# Designing a minibinder against a Marinobacter antirestriction protein

The target is an antirestriction protein from Marinobacter, possibly a single domain of it. The site combines strands, including residues 23 to 28 and 33 to 35, with neighbouring helices and loops, and offers aromatic, polar and charged side chains.

Target sequence: MLVEPTVFDLMGKHCKTYSGAYWDFYKLSNGGFFMAPSGQETYALSNADNYADVELSAEATGIAIALLAYSRLSFTSSSASHTFSSQYHWVREFARNHPESTQIFRFTD

Starting binder, 92 residues: QEIEKLKFRLREGEDLAARIIDFMAELPIGQEVAFAFFAENGDELFILITRLADDRYRVTIEDNDGERSFDVDYDEARRIVSEAFDRFRARQ

All structures and binding effects described here are computed, not observed. The starting binder has no reliably predicted position on the target. Each mutant alters one binder residue and is compared with the baseline, the best design so far.

## 1. Phe8 to Trp

Enlarging binder loop residue Phe8 to Trp leaves predicted binding about level, and the baseline stays. Neither design docks convincingly, so there are no dependable contacts to compare.

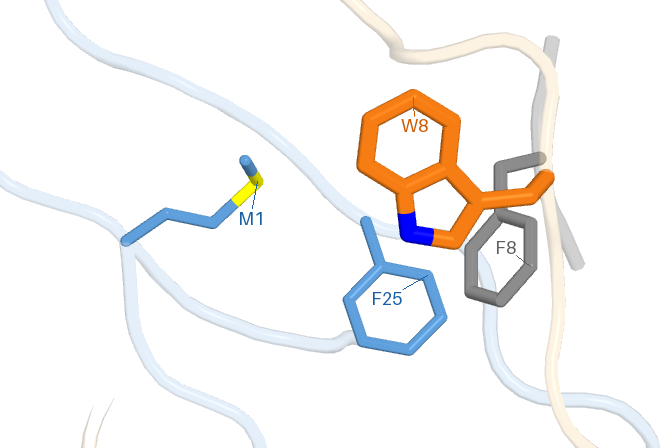
Binder Phe8 (old side chain, gray) to Trp (new, orange), with target Met1 and Phe25 (blue). Each close-up shows one of several predicted models, with close polar atoms joined by dashes; the discussion ignores those that don't recur across predictions.

## 2. Phe8 to Tyr

With Tyr at the same position, the mutant scores alongside the baseline and is set aside. The added hydroxyl does not settle the binder's placement.

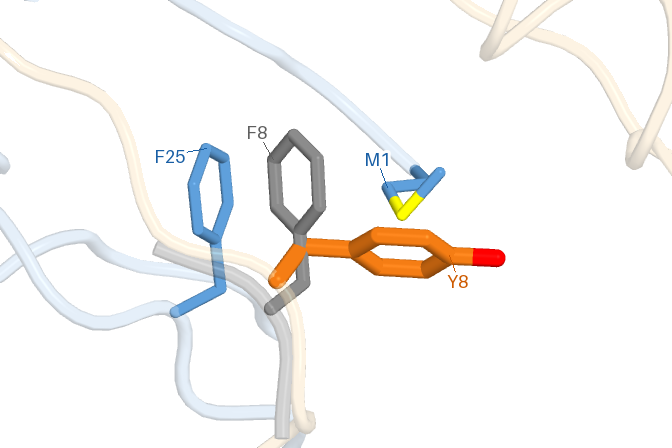
Binder Phe8 to Tyr, with target Met1 and Phe25.

## 3. Gln1 to Thr

Changing Gln1 to Thr in the binder's first strand makes no appreciable predicted difference and is not kept. With docking still uncertain, this says little about the position's preferences.

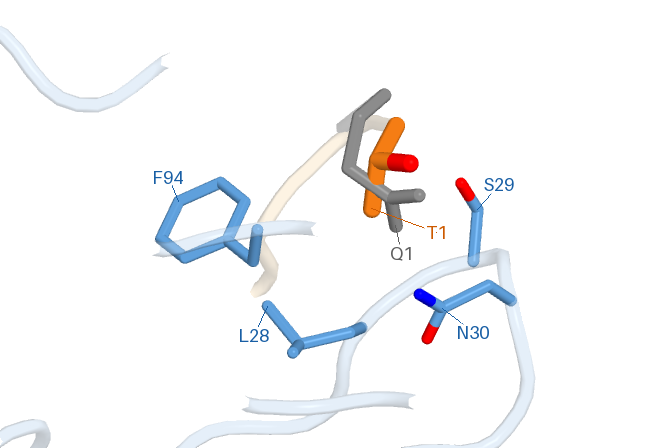
Binder Gln1 to Thr, with target Leu28, Ser29, Asn30 and Phe94.

## 4. Phe88 to Tyr

When Phe88 in the binder's second helix becomes Tyr, the modelled interaction gets stronger, and this mutant becomes the baseline. The binder now has a defined placement, yet Tyr88 makes no consistent target contact. The benefit may be indirect, through the binder's own fold.

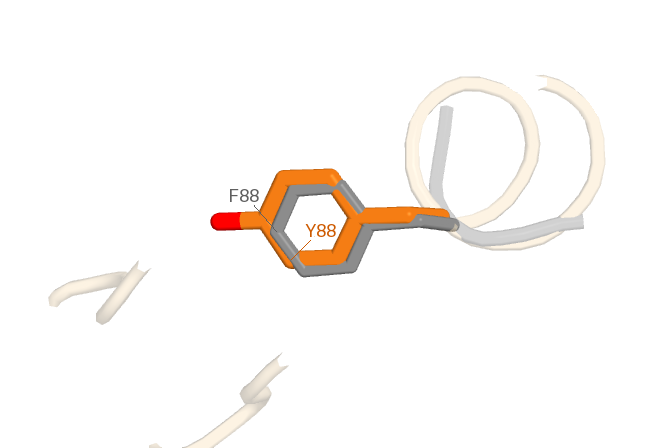
Binder Phe88 to Tyr, with no target residue near enough to draw.

## 5. Phe8 to Trp

On the new baseline, Phe8 to Trp gives a poorer predicted binder and is dropped. Binder Phe8 rests against target Phe25, whereas the mutant cannot be placed reliably. The larger indole may fit this aromatic contact badly, a cost that the undocked starting design could not reveal.

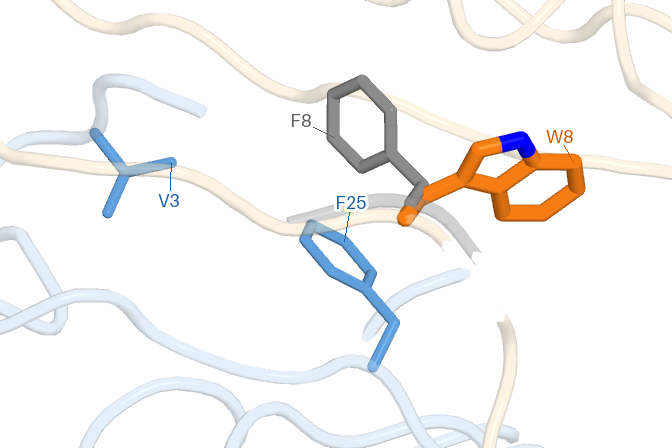
Binder Phe8 to Trp, with target Val3 and Phe25.

## 6. Glu62 to Lys

Reversing the charge in the binder's fourth strand, Glu62 to Lys, scores below the baseline and is discarded. Glu62 hydrogen-bonds to target Ser79; with Lys, docking becomes uncertain. A long, positive side chain may be unwelcome beside this serine-rich loop.

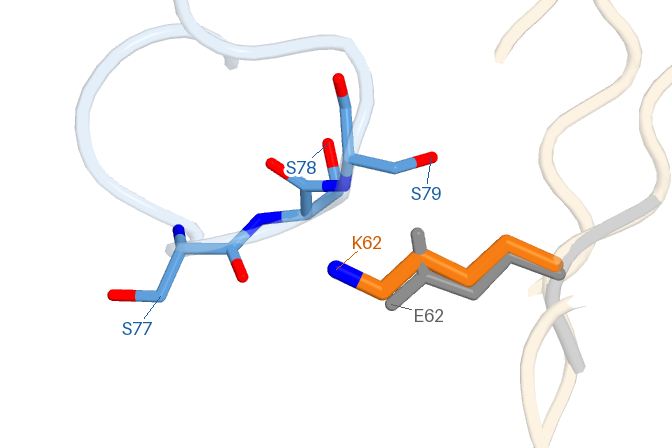
Binder Glu62 to Lys, with target Ser77, Ser78 and Ser79.

## 7. Arg9 to Met

The modelled interaction gets weaker when binder loop residue Arg9 becomes Met, so Arg stays. It lies against target Tyr22, forms a salt bridge with Asp24 and hydrogen-bonds to Ser38. Met is long but lacks the charge and hydrogen-bond donors, which probably explains why the mutant has no settled placement.

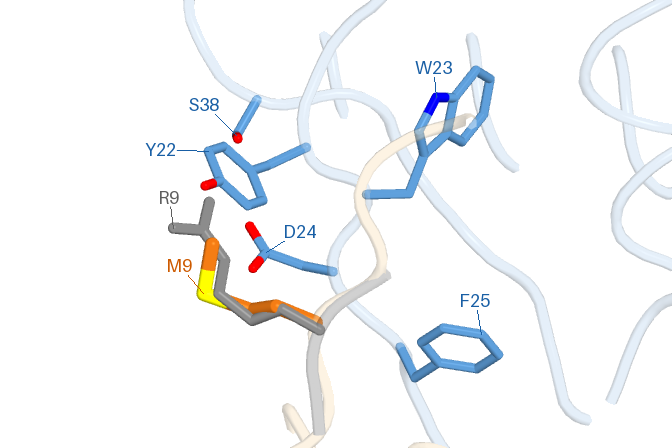
Binder Arg9 to Met, with target Tyr22, Asp24 and Ser38.

## 8. Phe23 to Ser

Phe23 to Ser, in the binder's first helix, scores far below the baseline and is rejected. Phe23 has no persistent target contact at this stage, yet the mutant loses its defined placement. Replacing a large hydrophobic ring with a small polar group may undermine the binder's own packing.

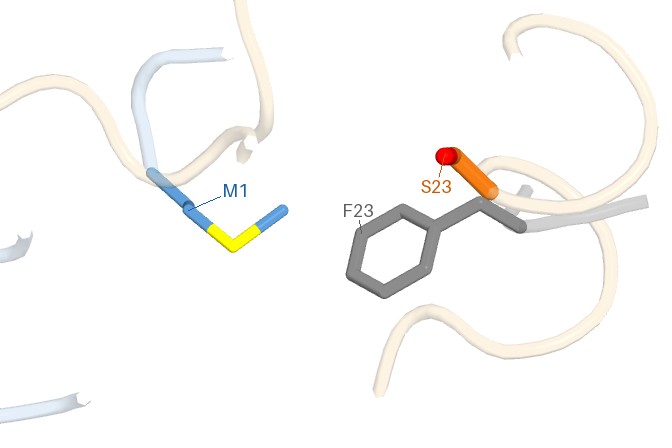
Binder Phe23 to Ser, with target Met1.

## 9. Glu12 to Gln

Changing binder loop residue Glu12 to Gln makes a poorer predicted binder, and Glu stays. Glu12 lies against target Phe8 and hydrogen-bonds to Tyr18, while the mutant docks ambiguously. Gln has nearly the same shape, suggesting that the charge matters: a carboxylate is a stronger acceptor for a tyrosine hydroxyl than an amide is.

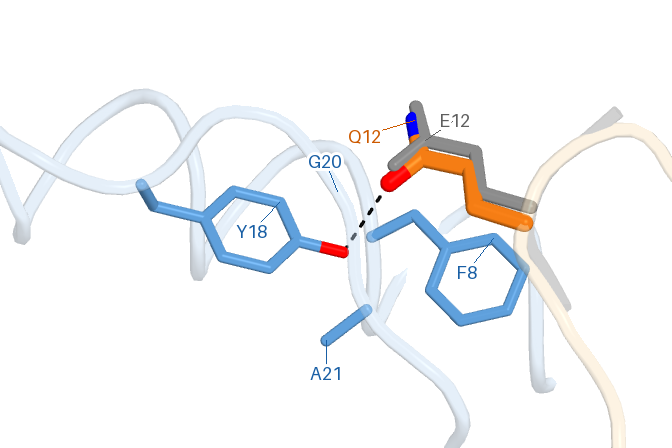
Binder Glu12 to Gln, with target Phe8, Tyr18, Gly20 and Ala21.

## 10. Val33 to Phe

Val33 to Phe, in the binder's second strand, scores level with the baseline and is not adopted. Val33 touches target Met1, but the ring finds no regular partner. Binder Ala34 also loses its backbone hydrogen bond to Met1, and binder Phe35 shifts from target Val3 to Leu2. Contacts with the target's N-terminus therefore look adjustable.

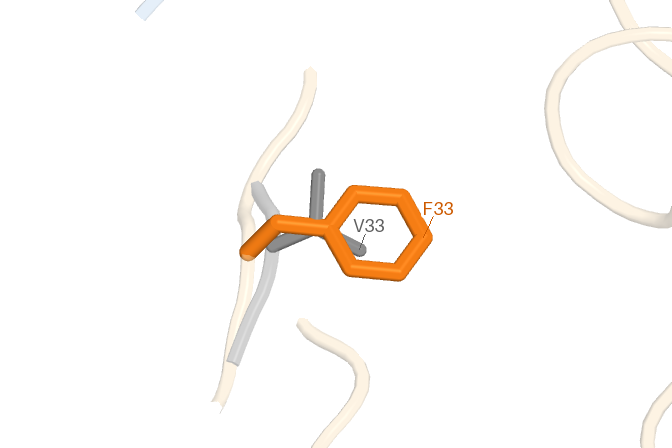
Binder Val33 to Phe, with no target residue near enough to draw.

## 11. Glu12 to Asp

Shortening Glu12 to Asp leaves the modelled interaction essentially unchanged, and the baseline stands. Asp keeps the contacts with target Phe8 and Tyr18 and adds a backbone hydrogen bond with Ala21. Together with the Gln mutant, this suggests that negative charge matters more here than length.

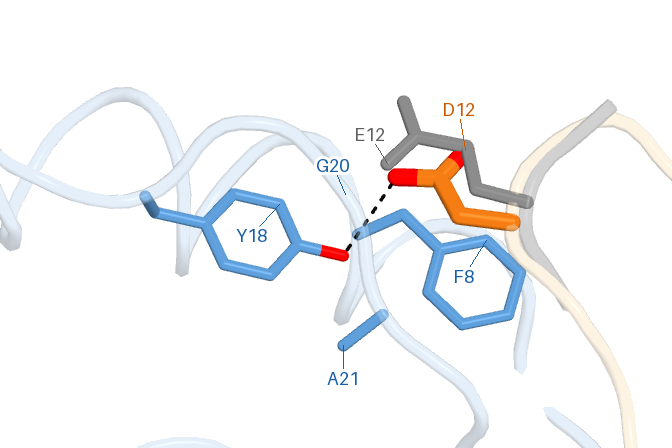
Binder Glu12 to Asp, with target Phe8, Tyr18, Gly20 and Ala21.

## 12. Lys5 to His

With Lys5 changed to His in the binder's first strand, the modelled interaction gets weaker, so Lys stays. It lies along target Asp24 and Tyr26 and forms a salt bridge with Asp24. Shorter and mostly neutral, His probably cannot reproduce this pairing, and the mutant's placement is unresolved.

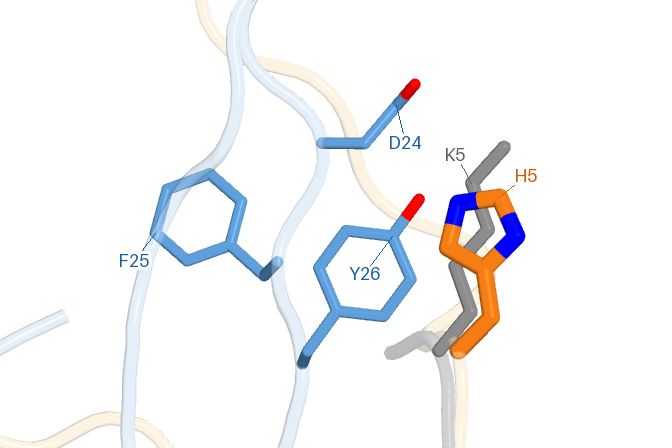
Binder Lys5 to His, with target Asp24, Phe25 and Tyr26.

## 13. Glu62 to Gln

Glu62 to Gln scores about the same as the baseline and is not carried forward. The hydrogen bond to target Ser79 disappears without a lasting replacement. That bond thus seems dispensable, and the earlier penalty more likely reflects the charge or length of Lys.

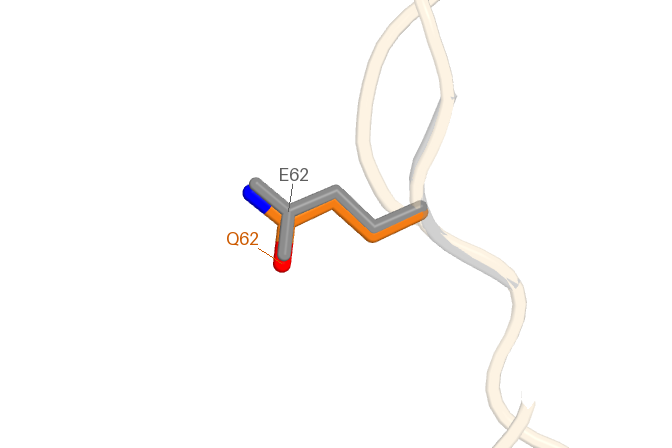
Binder Glu62 to Gln, with no target residue near enough to draw.

## 14. Leu48 to Ile

Leu48 to Ile, in the binder's third strand, gives a far better predicted binder and becomes the baseline. Leu has no regular target contact, whereas Ile meets target Ala80. Its beta-branched shape favors strands and may help seat the sheet.

The interface also shifts elsewhere. Binder Glu4 gains a salt bridge with target Lys27, binder Leu10 reaches target Met35, and binder Phe23 meets target Phe33. Binder Val33 and Phe35 release target Met1 and Val3, respectively. The gain may owe much to this wider adjustment.

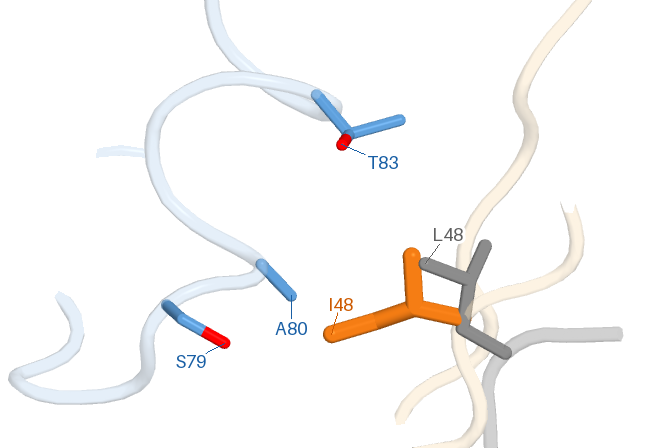
Binder Leu48 to Ile, with target Ser79, Ala80 and Thr83.

## 15. Glu12 to Pro

The modelled interaction gets much weaker when Glu12 becomes Pro, and the mutation is dropped. The mutant has no dependable placement. Pro removes the carboxylate that bonds to target Tyr18 and also constrains the backbone, plausibly distorting the binder loop.

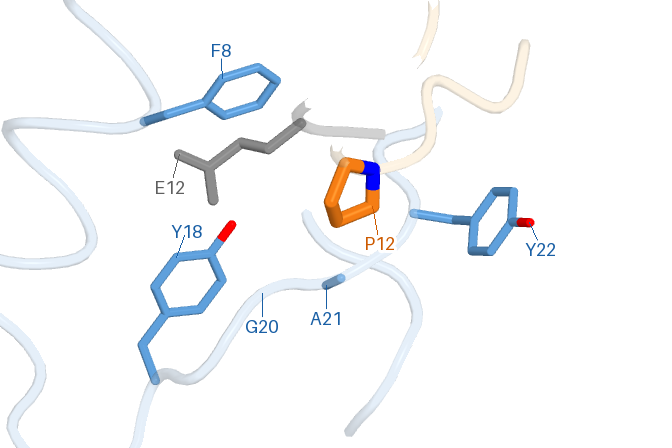
Binder Glu12 to Pro, with target Phe8, Tyr18, Ala21 and Tyr22.

## 16. Leu6 to Arg

Changing binder loop residue Leu6 to Arg scores far below the baseline, which is retained. Leu6 both packs against target Phe25 and hydrogen-bonds with it, backbone to backbone. With Arg, docking is unreliable, probably because a charged group disrupts this close hydrophobic fit.

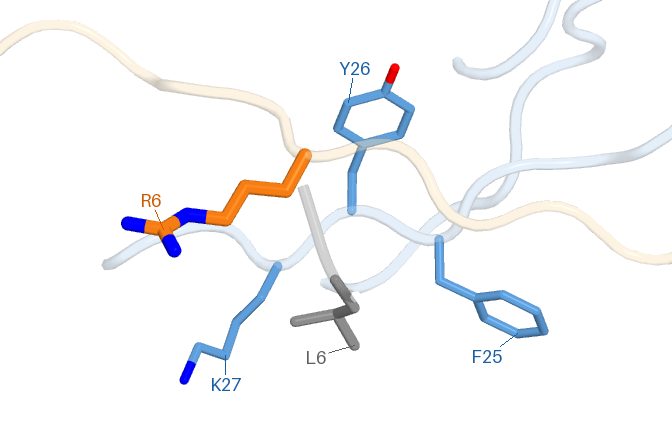
Binder Leu6 to Arg, with target Phe25, Tyr26 and Lys27.

## 17. Ile3 to Phe

Ile3 to Phe, in the binder's first strand, yields a much poorer predicted binder and is discarded. Ile3 nestles among target Tyr26, Leu28, Phe34 and Phe94; Phe keeps these partners except Phe34. Binder Val33 also loses target Phe33, while binder Ala36 gains Leu73. The rigid ring apparently fits this pocket less well than branched Ile.

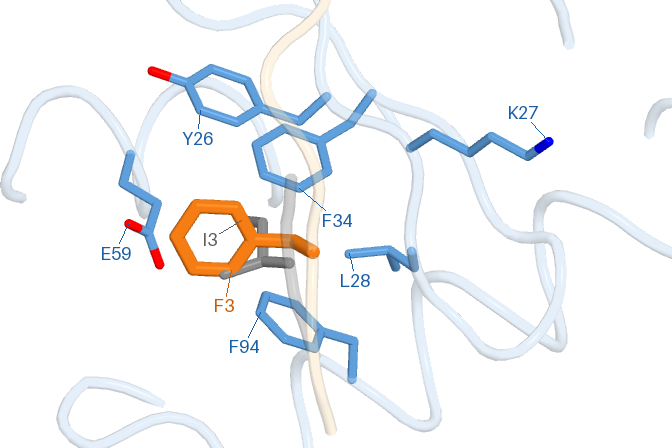
Binder Ile3 to Phe, with target Tyr26, Leu28, Phe34 and Phe94.

## 18. Gln1 to Val

Replacing Gln1 with Val makes the modelled interaction much weaker, so Gln stays. Val keeps the contacts with target Glu93 and Phe94 and adds Leu28 and Asn30. Elsewhere, binder Leu6 gains target Phe33, and binder Leu10 trades target Met35 for Glu4. Binder Leu27 loses target Phe33, and binder Gln31 loses its hydrogen bond to the target's Gly31 backbone. The extra local packing may come at the expense of the overall fit.

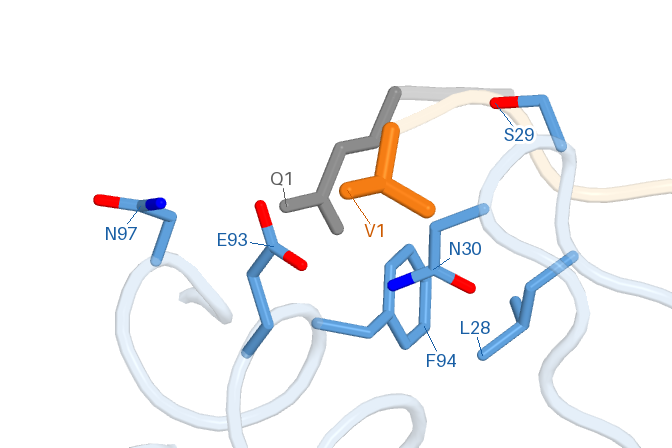
Binder Gln1 to Val, with target Leu28, Asn30, Glu93 and Phe94.

## 19. Arg89 to Glu

Arg89 to Glu, in the binder's second helix, scores above the baseline and is kept. Arg has no sustained target contact and Glu only grazes target Leu2, so contacts do not explain the gain.

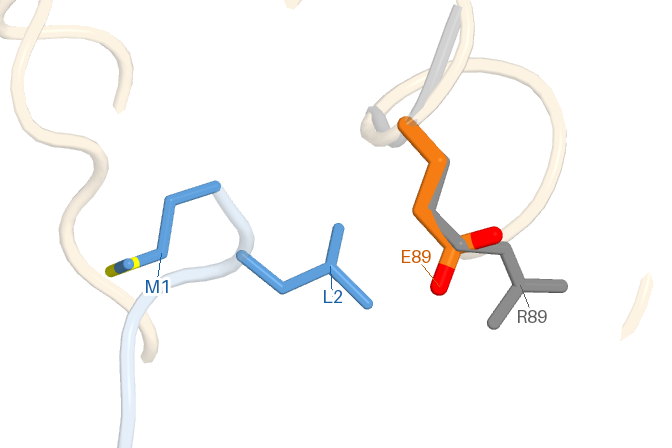
Binder Arg89 to Glu, with target Met1 and Leu2.

## What the target wants from a binder

The best design combines Phe88 to Tyr, Leu48 to Ile and Arg89 to Glu. It is a far better predicted binder than the start, with a confidently modelled interface.

Final binder: QEIEKLKFRLREGEDLAARIIDFMAELPIGQEVAFAFFAENGDELFIIITRLADDRYRVTIEDNDGERSFDVDYDEARRIVSEAFDRYEARQ

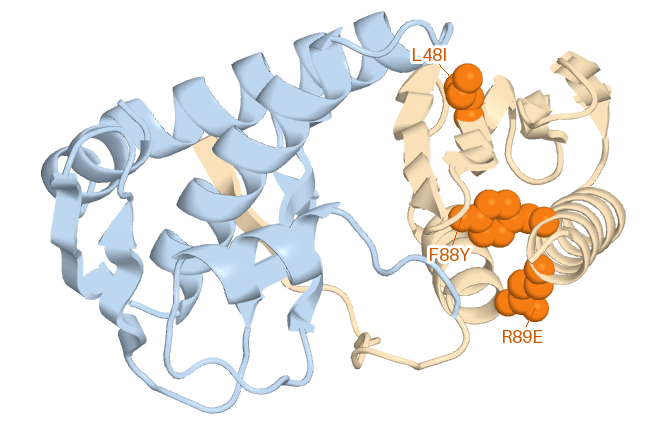
The final complex, with the target pale blue, the binder pale orange and the mutated side chains as orange spheres.

The predictions favor an extended binder segment whose backbone pairs with target Trp23, Phe25, Lys27 and Ser29. Along it, they favor Gln over Val at position 1, branched Ile3 in the hydrophobic pocket, and Leu6 and Phe8 against target Phe25. Positive Lys5 and Arg9 suit target Asp24, while an acid at binder position 12 suits target Tyr18.

On the adjoining surface, the models favor binder Phe23 against target Phe25 and Phe33, and binder Ile48 against target Ala80. Binder Ala34, Ala36 and Phe46 cover target Phe84, although their preferences are untested. Tyr88 and Glu89 help the prediction with little direct contact.

The computed results argue against larger rings at binder positions 3 and 8, positive charge at 6 or 62, removing the charge at 5, 9 or 12, and a small polar residue at 23.